A surface crowded with arginines poses an awkward chemical problem. Each guanidinium group offers charge and hydrogen bonds, but the carbon chain beneath it is greasy, and a partner must accommodate both. The site studied here, on the helices of a UrcA family protein from Kordiimonadales, was of this kind, and the binder was a nanobody. All structures and binding effects were computed, with a model scoring each interface, and none was measured.

Target sequence: MKRSTFAFALLAVSLGAVPAAAENCGEPPLTVPSIPGDGGALTTDELRDARDTVIAYSNSVDAYLACMDERMVKLSPYMTKDQYARWTEDSNALHDGRRDLQIKLNEAIRAYRRAQG

Starting nanobody, which served as the first parent sequence: EVQLLESGGGLVQPGGSLRLSCAASGRDDFIDDMGWFRQAPGKGREFVATIRLSGGSTYYGDSVKGRFTISRDNSKNTAYLQMNSLRAEDTAVYYCAARPWLDPSIDRLKEVDYWGQGTQVTVSS

Predicted starting complex, target first:
Amino acid sequence: MKRSTFAFALLAVSLGAVPAAAENCGEPPLTVPSIPGDGGALTTDELRDARDTVIAYSNSVDAYLACMDERMVKLSPYMTKDQYARWTEDSNALHDGRRDLQIKLNEAIRAYRRAQG
Amino acid sequence: EVQLLESGGGLVQPGGSLRLSCAASGRDDFIDDMGWFRQAPGKGREFVATIRLSGGSTYYGDSVKGRFTISRDNSKNTAYLQMNSLRAEDTAVYYCAARPWLDPSIDRLKEVDYWGQGTQVTVSS
């Protein structure tokens, strides 16, 4: 998993004072949580728990990206091409993971509905 | 299961206004967005607007931003679409939609669970 500590390791020594702003946003939440795969086997409460997990993850991605957007103004003059590429990769991975997780939840909800009727 | 019942369509002059309503009946614990899509003759359905039932956040398609406003009345399970500054290209069948919670970046058409019957809006000089 790519982290702000990697960006710290690339910049802190060679380019003078790299701002610590990226480290202040914490680690990117790149580990996508698991939700149950068989929605038809879930109780209503288990499916609600899965939904809450997805929403909480989406909020953590939003918080991280908002923090990083604010800090990129300070960091961009000091970033190498490799650091920009890694940030882009992390951002894309967060968007993709969140999207895929929400699609899985919606499929589980639909399977749950089919099992109810 | 949820039923969506639309009203408020009609004929209006360019620059005019209409207000669409979508009354939801029935129950589904996993619906958290209501909204509107539209389909012009010979085109696919286009996202118009949604409102998140929890918290009331709103999202709009680029073609309607600044002209249309979505809102809801929680006590009546009803969503409203206020359409102002109407143009000929707004002519379409407008469909109410209900769906689970979604990140706005998700393909909005694939994630609609319930559709209304549609109501015609015609903008003609």

Residues are numbered sequentially along each chain, not by an antibody scheme. Every mutation was in the nanobody's CDR1 (around position 30) or CDR3 (positions 99 to 114 here), and each mutant was compared with the parent sequence, the best design up to that point.

The first mutant changed Asp29 to Lys and Phe30 to Leu. Asp29 had formed a salt bridge with the target's Arg48, while Phe30 lay against the target's Thr44, Leu47, Arg48, Ile109 and Tyr112. It came out far behind in the prediction, with no reliable placement on the target. Charge repulsion and a smaller hydrophobic side chain could each have contributed.

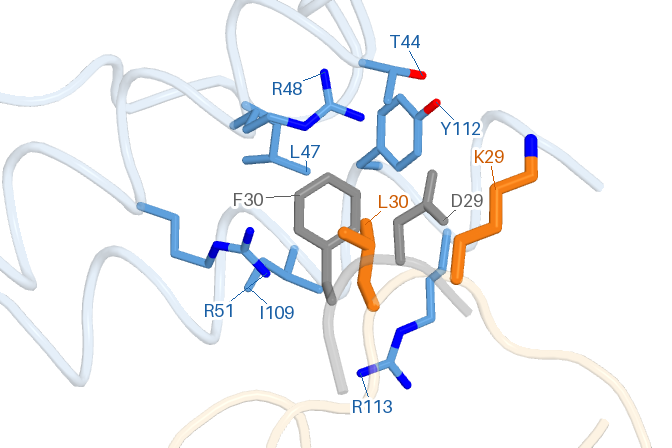
Phe30 to Leu and Asp29 to Lys near the target's Leu47, Arg48 and Tyr112, with old side chains gray, new ones orange and target residues blue. Only one of the repeated predictions is pictured each time, with dashes for its possible hydrogen bonds; the text goes by what most predictions agree on, which may be fewer bonds.

Next came Pro100 to Met and Ser105 to Asp. The proline had rested on the target's Asn106, and the serine had no consistent partner. The pair was inferior by the score, and its binding geometry was uncertain. Losing proline's rigidity may have loosened CDR3.

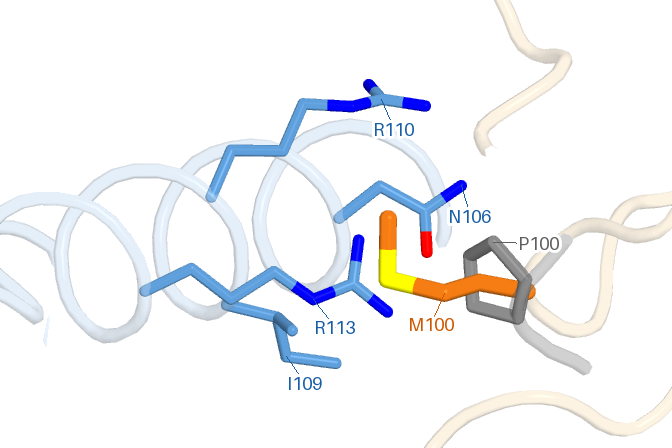
Pro100 to Met beside the target's Asn106 and Ile109.

Asp103 to His was tried alone. The aspartate had bridged to the target's Arg98 but also sat near the target's Asp62, a like charge. This mutant came out far ahead in the prediction and became the parent sequence. Histidine touched and hydrogen-bonded to both residues and kept a backbone hydrogen bond to the target's Gln102, although the binder's Lys110 lost one to the target's Arg110. An imidazole can both donate and accept hydrogen bonds, so it probably suited the opposing charges while relieving the repulsion.

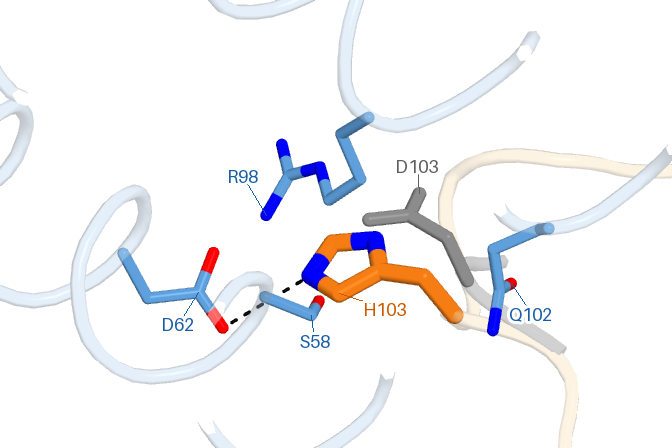
Asp103 to His with the target's Asp62, Arg98 and Gln102.

Phe30 to Lys was combined with Asp32 to Asn, altering the ring in the largely hydrophobic patch and an acid now paired with the target's Arg51. The score rated this far inferior, and no dependable complex emerged. Both mutations made CDR1 more positive, plausibly a liability among arginines.

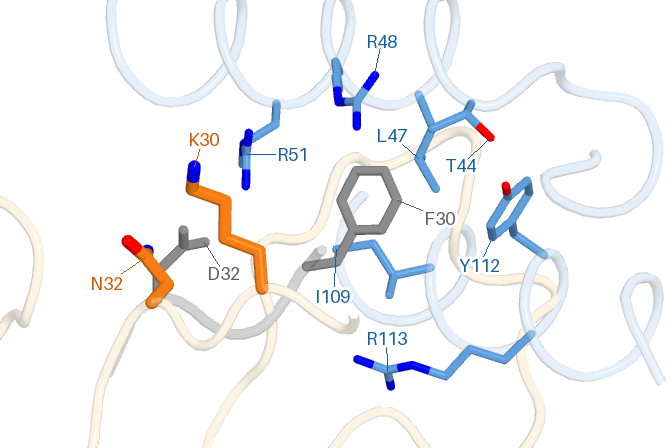
Phe30 to Lys and Asp32 to Asn, overlaid on the earlier pose near the target's Leu47, Arg48 and Arg51.

Ser105 to Asn and Tyr114 to Arg replaced residues that only grazed the target's Arg98 and Arg113, respectively. The mutant fell far behind in the prediction and could not be positioned with confidence. The new arginine may have been repelled by its counterpart on the target.

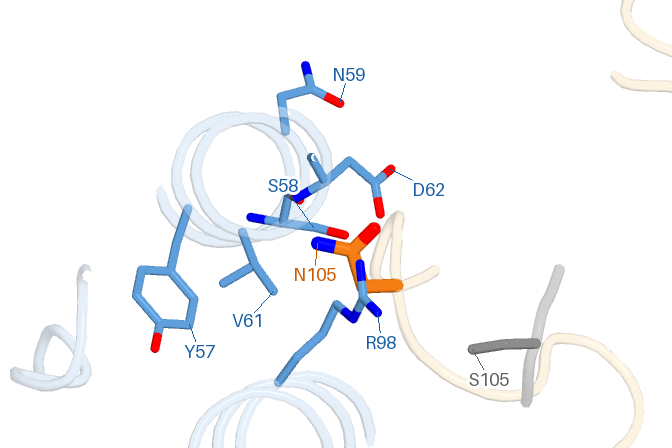
Ser105 to Asn, overlaid on the earlier pose near the target's Asp62 and Arg98.

Asp28 to Ser and Tyr114 to His both concerned the target's Arg113, which the aspartate held in a salt bridge and the tyrosine brushed. Together they were much inferior by the score, leaving the pose unresolved. The missing charge pair was one possible cause.

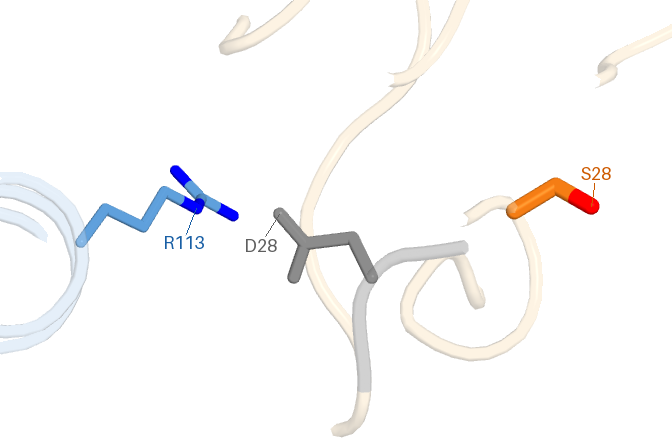
Asp28 to Ser, overlaid on the earlier pose beside the target's Arg113.

Leu102 to Tyr enlarged a side chain that leaned on the target's Gln102. The prediction put it far behind, without a trustworthy arrangement of the two proteins. A rigid phenol may not have fitted where leucine did.

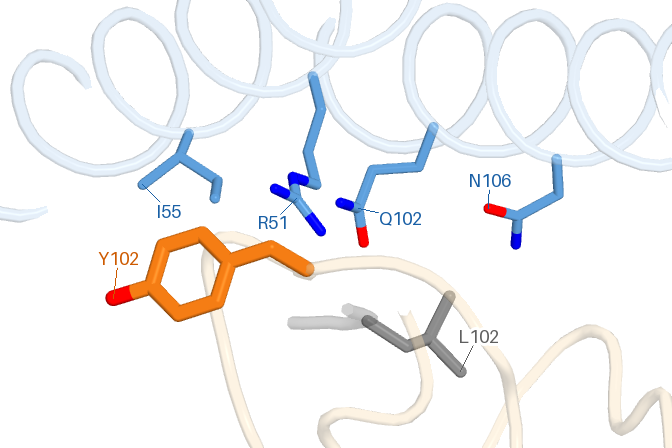
Leu102 to Tyr, overlaid on the earlier pose near the target's Ile55, Gln102 and Asn106.

Asp32 to Tyr with Leu102 to Ile changed the partners of the target's Arg51 and Gln102. This mutant also proved far inferior by the score, and its placement was doubtful. Either removing the acid or moving the aliphatic branch nearer the backbone could have been responsible.

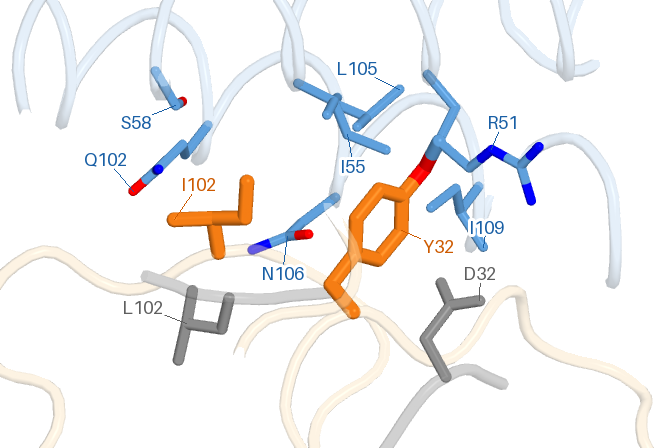
Leu102 to Ile and Asp32 to Tyr near the target's Arg51, Ile55 and Gln102.

Phe30 to Tyr added just a hydroxyl to the ring lying against the target's Leu47, Ile109 and Tyr112. It came out far behind, and the model settled on no convincing complex. The patch may have lacked room or a hydrogen-bonding partner for that hydroxyl.

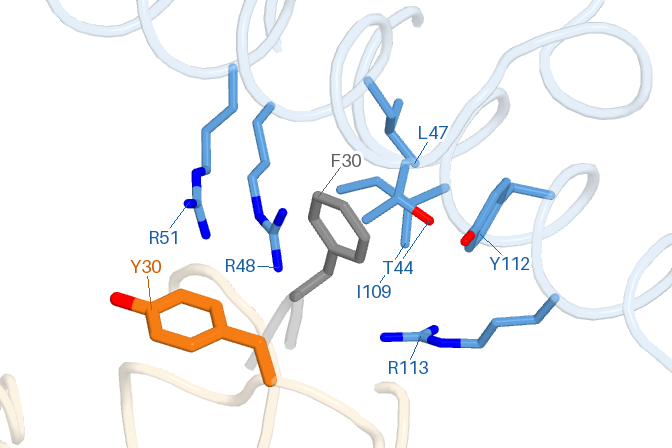
Phe30 to Tyr, overlaid on the earlier pose among the target's Leu47, Ile109 and Tyr112.

Asp29 to Glu lengthened the acid paired with the target's Arg48, while Trp101 to Asn removed a ring covering the target's Ile55, Ser58 and Gln102. The mutant finished about level in the prediction and was not kept. Glu29 bridged to the target's Arg48 and Arg51, whereas Asn101 touched only Ile55. Elsewhere in the binder, Lys110 regained its backbone bond, Asp32 lost its salt bridge, and Phe30 lost touch with the target's Thr44 and Tyr112. Gains and losses may have cancelled.

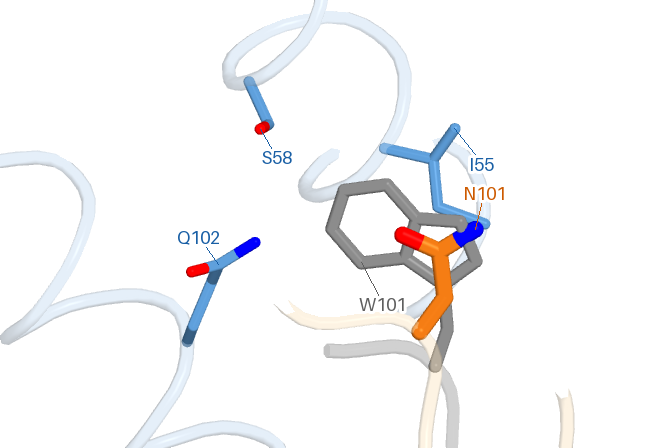
Trp101 to Asn beside the target's Ile55, Ser58 and Gln102.

Asp32 to Ser and Leu102 to Phe revisited the residues facing the target's Arg51 and Gln102. By the score, the result was far inferior. Serine scarcely reached the arginine, while phenylalanine spread across the target's Val54, Ile55, Gln102 and Leu105 in a shifted pose. New contacts appeared, but the binder's Asp28 lost its salt bridge, and Phe30 and Trp101 each lost a contact. A better local fit may have come at the expense of the wider interface.

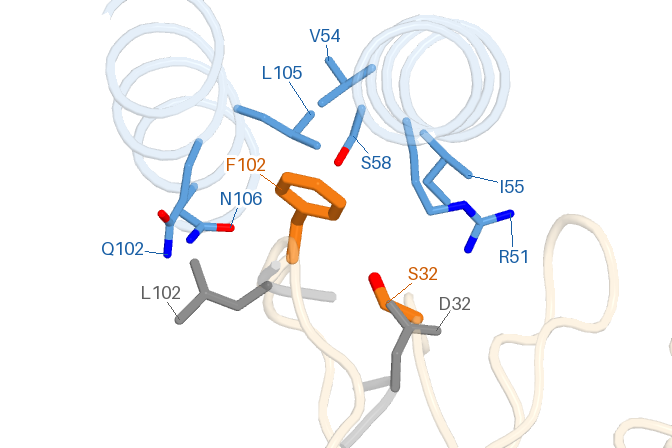
Leu102 to Phe and Asp32 to Ser near the target's Arg51, Val54, Ile55 and Gln102.

Ser105 to Val and Tyr114 to Asn altered the light contacts with the target's Arg98 and Arg113. The pair landed far behind in the prediction, with no credible pose. Such slight original contacts did not explain the drop.

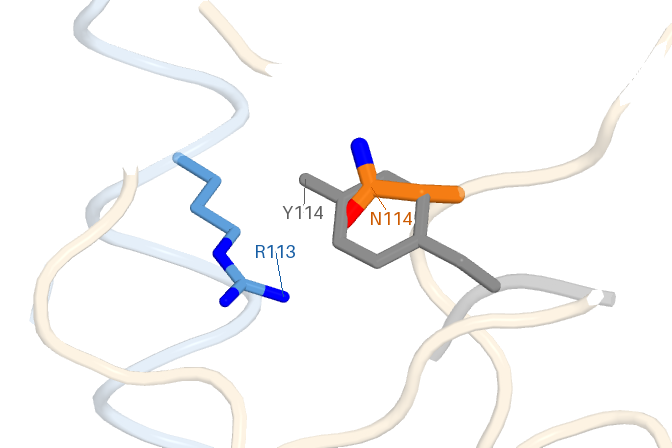
Tyr114 to Asn beside the target's Arg113.

His103 to Arg replaced the link between the target's Asp62 and Arg98. It was greatly inferior by the score and yielded no reliable geometry. Arginine could have complemented the aspartate, but was probably too long or too positive beside the target's Arg98.

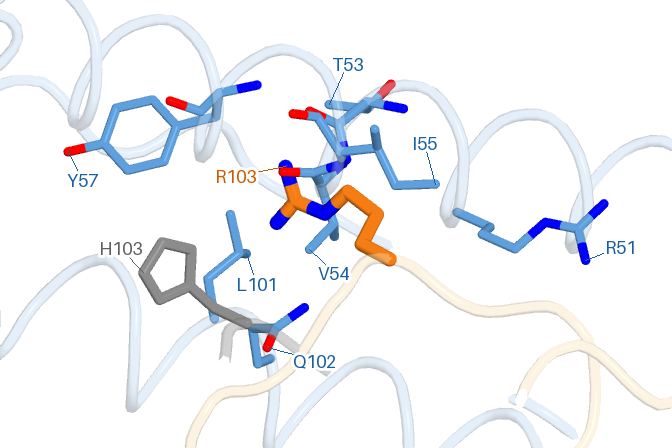
His103 to Arg, overlaid on the earlier pose near the target's Val54, Tyr57 and Gln102.

Tyr114 to Leu, by itself, removed the ring that skimmed the target's Arg113. This mutant came out far behind, its position on the target uncertain. That faint contact offered little explanation.

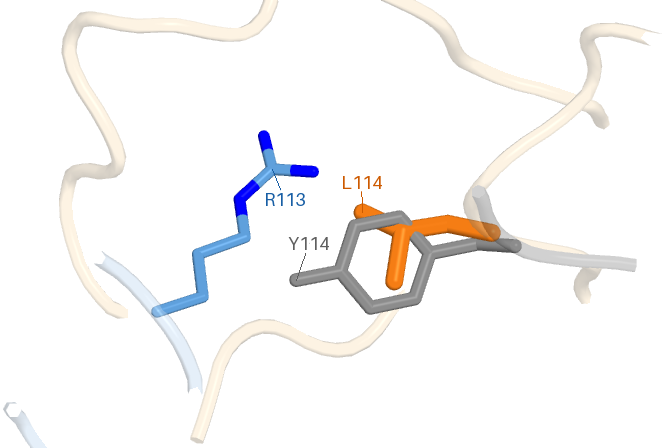
Tyr114 to Leu next to the target's Arg113.

Asp29 to Glu returned, now with Arg99 to Phe. The aspartate had paired with the target's Arg48, and the binder's Arg99 had no lasting contact. The combination was superior by the score and became the parent sequence. Glu29 kept the salt bridge and added a backbone hydrogen bond with the target's Arg51, while Phe99 had no regular partner. Longer reach or reduced positive charge might have helped, but neither mutation was tested alone.

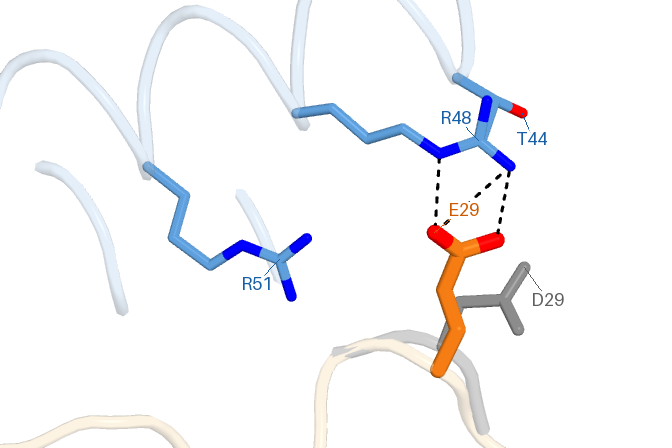
Asp29 to Glu with the target's Thr44, Arg48 and Arg51.

Tyr114 to Leu was repeated in this new parent sequence, where the tyrosine lay more fully against the target's Arg113. The score was essentially unchanged, and tyrosine stayed. Leucine made no persistent contact, but the binder's Phe30 gained a backbone hydrogen bond with that arginine, perhaps compensating. The predicted cost of this mutation thus depended on its background.

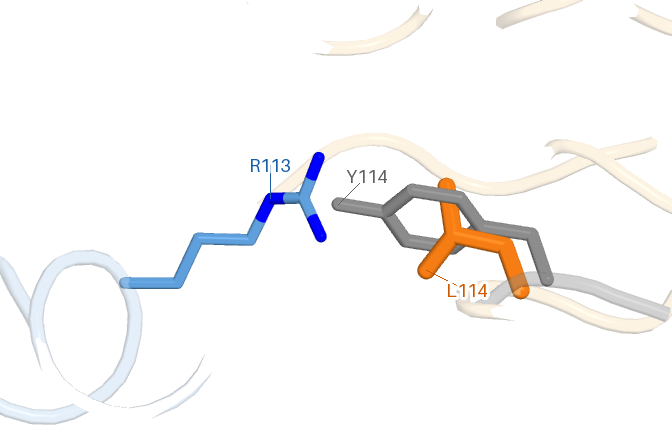
Tyr114 to Leu in the updated parent sequence, beside the target's Arg113.

Glu29 to Leu and His103 to Asp changed the acid engaging the target's Arg48 and Arg51 and the histidine spanning its Asp62 and Arg98. The prediction placed this mutant far behind. Leucine made only glancing contacts, the binder's Phe30 lost the target's Thr44, and Asp103 recovered its salt bridge along with its unfavorable acidic neighbor. Both mutations probably contributed, consistent with the earlier preference for histidine.

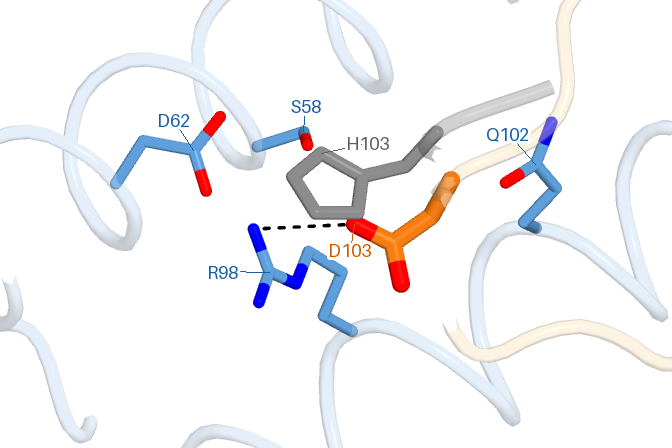
His103 to Asp with the target's Asp62, Arg98 and Gln102.

Asp33 to Glu and Ser105 to Glu replaced one residue with no stable contact and another that just reached the target's Arg98. The mutant came out ahead in the prediction and became the parent sequence. Glu105 formed a salt bridge with that arginine and a hydrogen bond with the target's His95. Glu33 still had no steady partner, and the binder's Glu29 lost its backbone bond. The new charge pair was the likelier explanation, though it was not isolated.

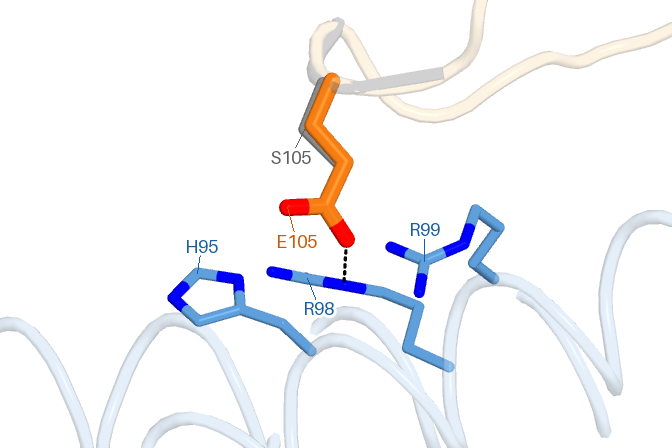
Ser105 to Glu with the target's His95, Arg98 and Arg99.

That mutant was the best design overall, far superior to the start by the score and with a confidently modelled interface. It carried Asp29 to Glu, Asp33 to Glu, Arg99 to Phe, Asp103 to His and Ser105 to Glu.

Final sequence: EVQLLESGGGLVQPGGSLRLSCAASGRDEFIDEMGWFRQAPGKGREFVATIRLSGGSTYYGDSVKGRFTISRDNSKNTAYLQMNSLRAEDTAVYYCAAFPWLHPEIDRLKEVDYWGQGTQVTVSS

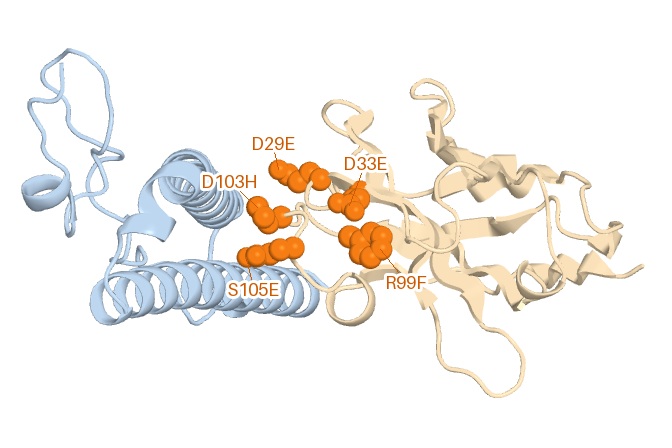
The final complex, with the target pale blue, the binder pale orange and side chains that differ from the start as orange spheres.

The predictions favored a binder that met the target's arginines with acids: Glu29 for Arg48, Glu105 for Arg98, Asp28 and Asp113 for Arg113, and Glu111 and Asp113 for Arg110, although the binder's positions 111 and 113 were never varied. Where the target's Asp62 adjoined Arg98, the clear preference at binder position 103 was histidine over either aspartate or arginine.

Among nonpolar contacts, the predictions favored phenylalanine at binder position 30, against the target's Leu47, Ile109 and Tyr112, and leucine at 102, against its Gln102. The need for the binder's Trp101 was less clear, and the need for Tyr114 depended on context. They argued against tyrosine at 30 or 102 and, less conclusively because most such mutations came in pairs, against adding positive charge or removing the CDR1 acids.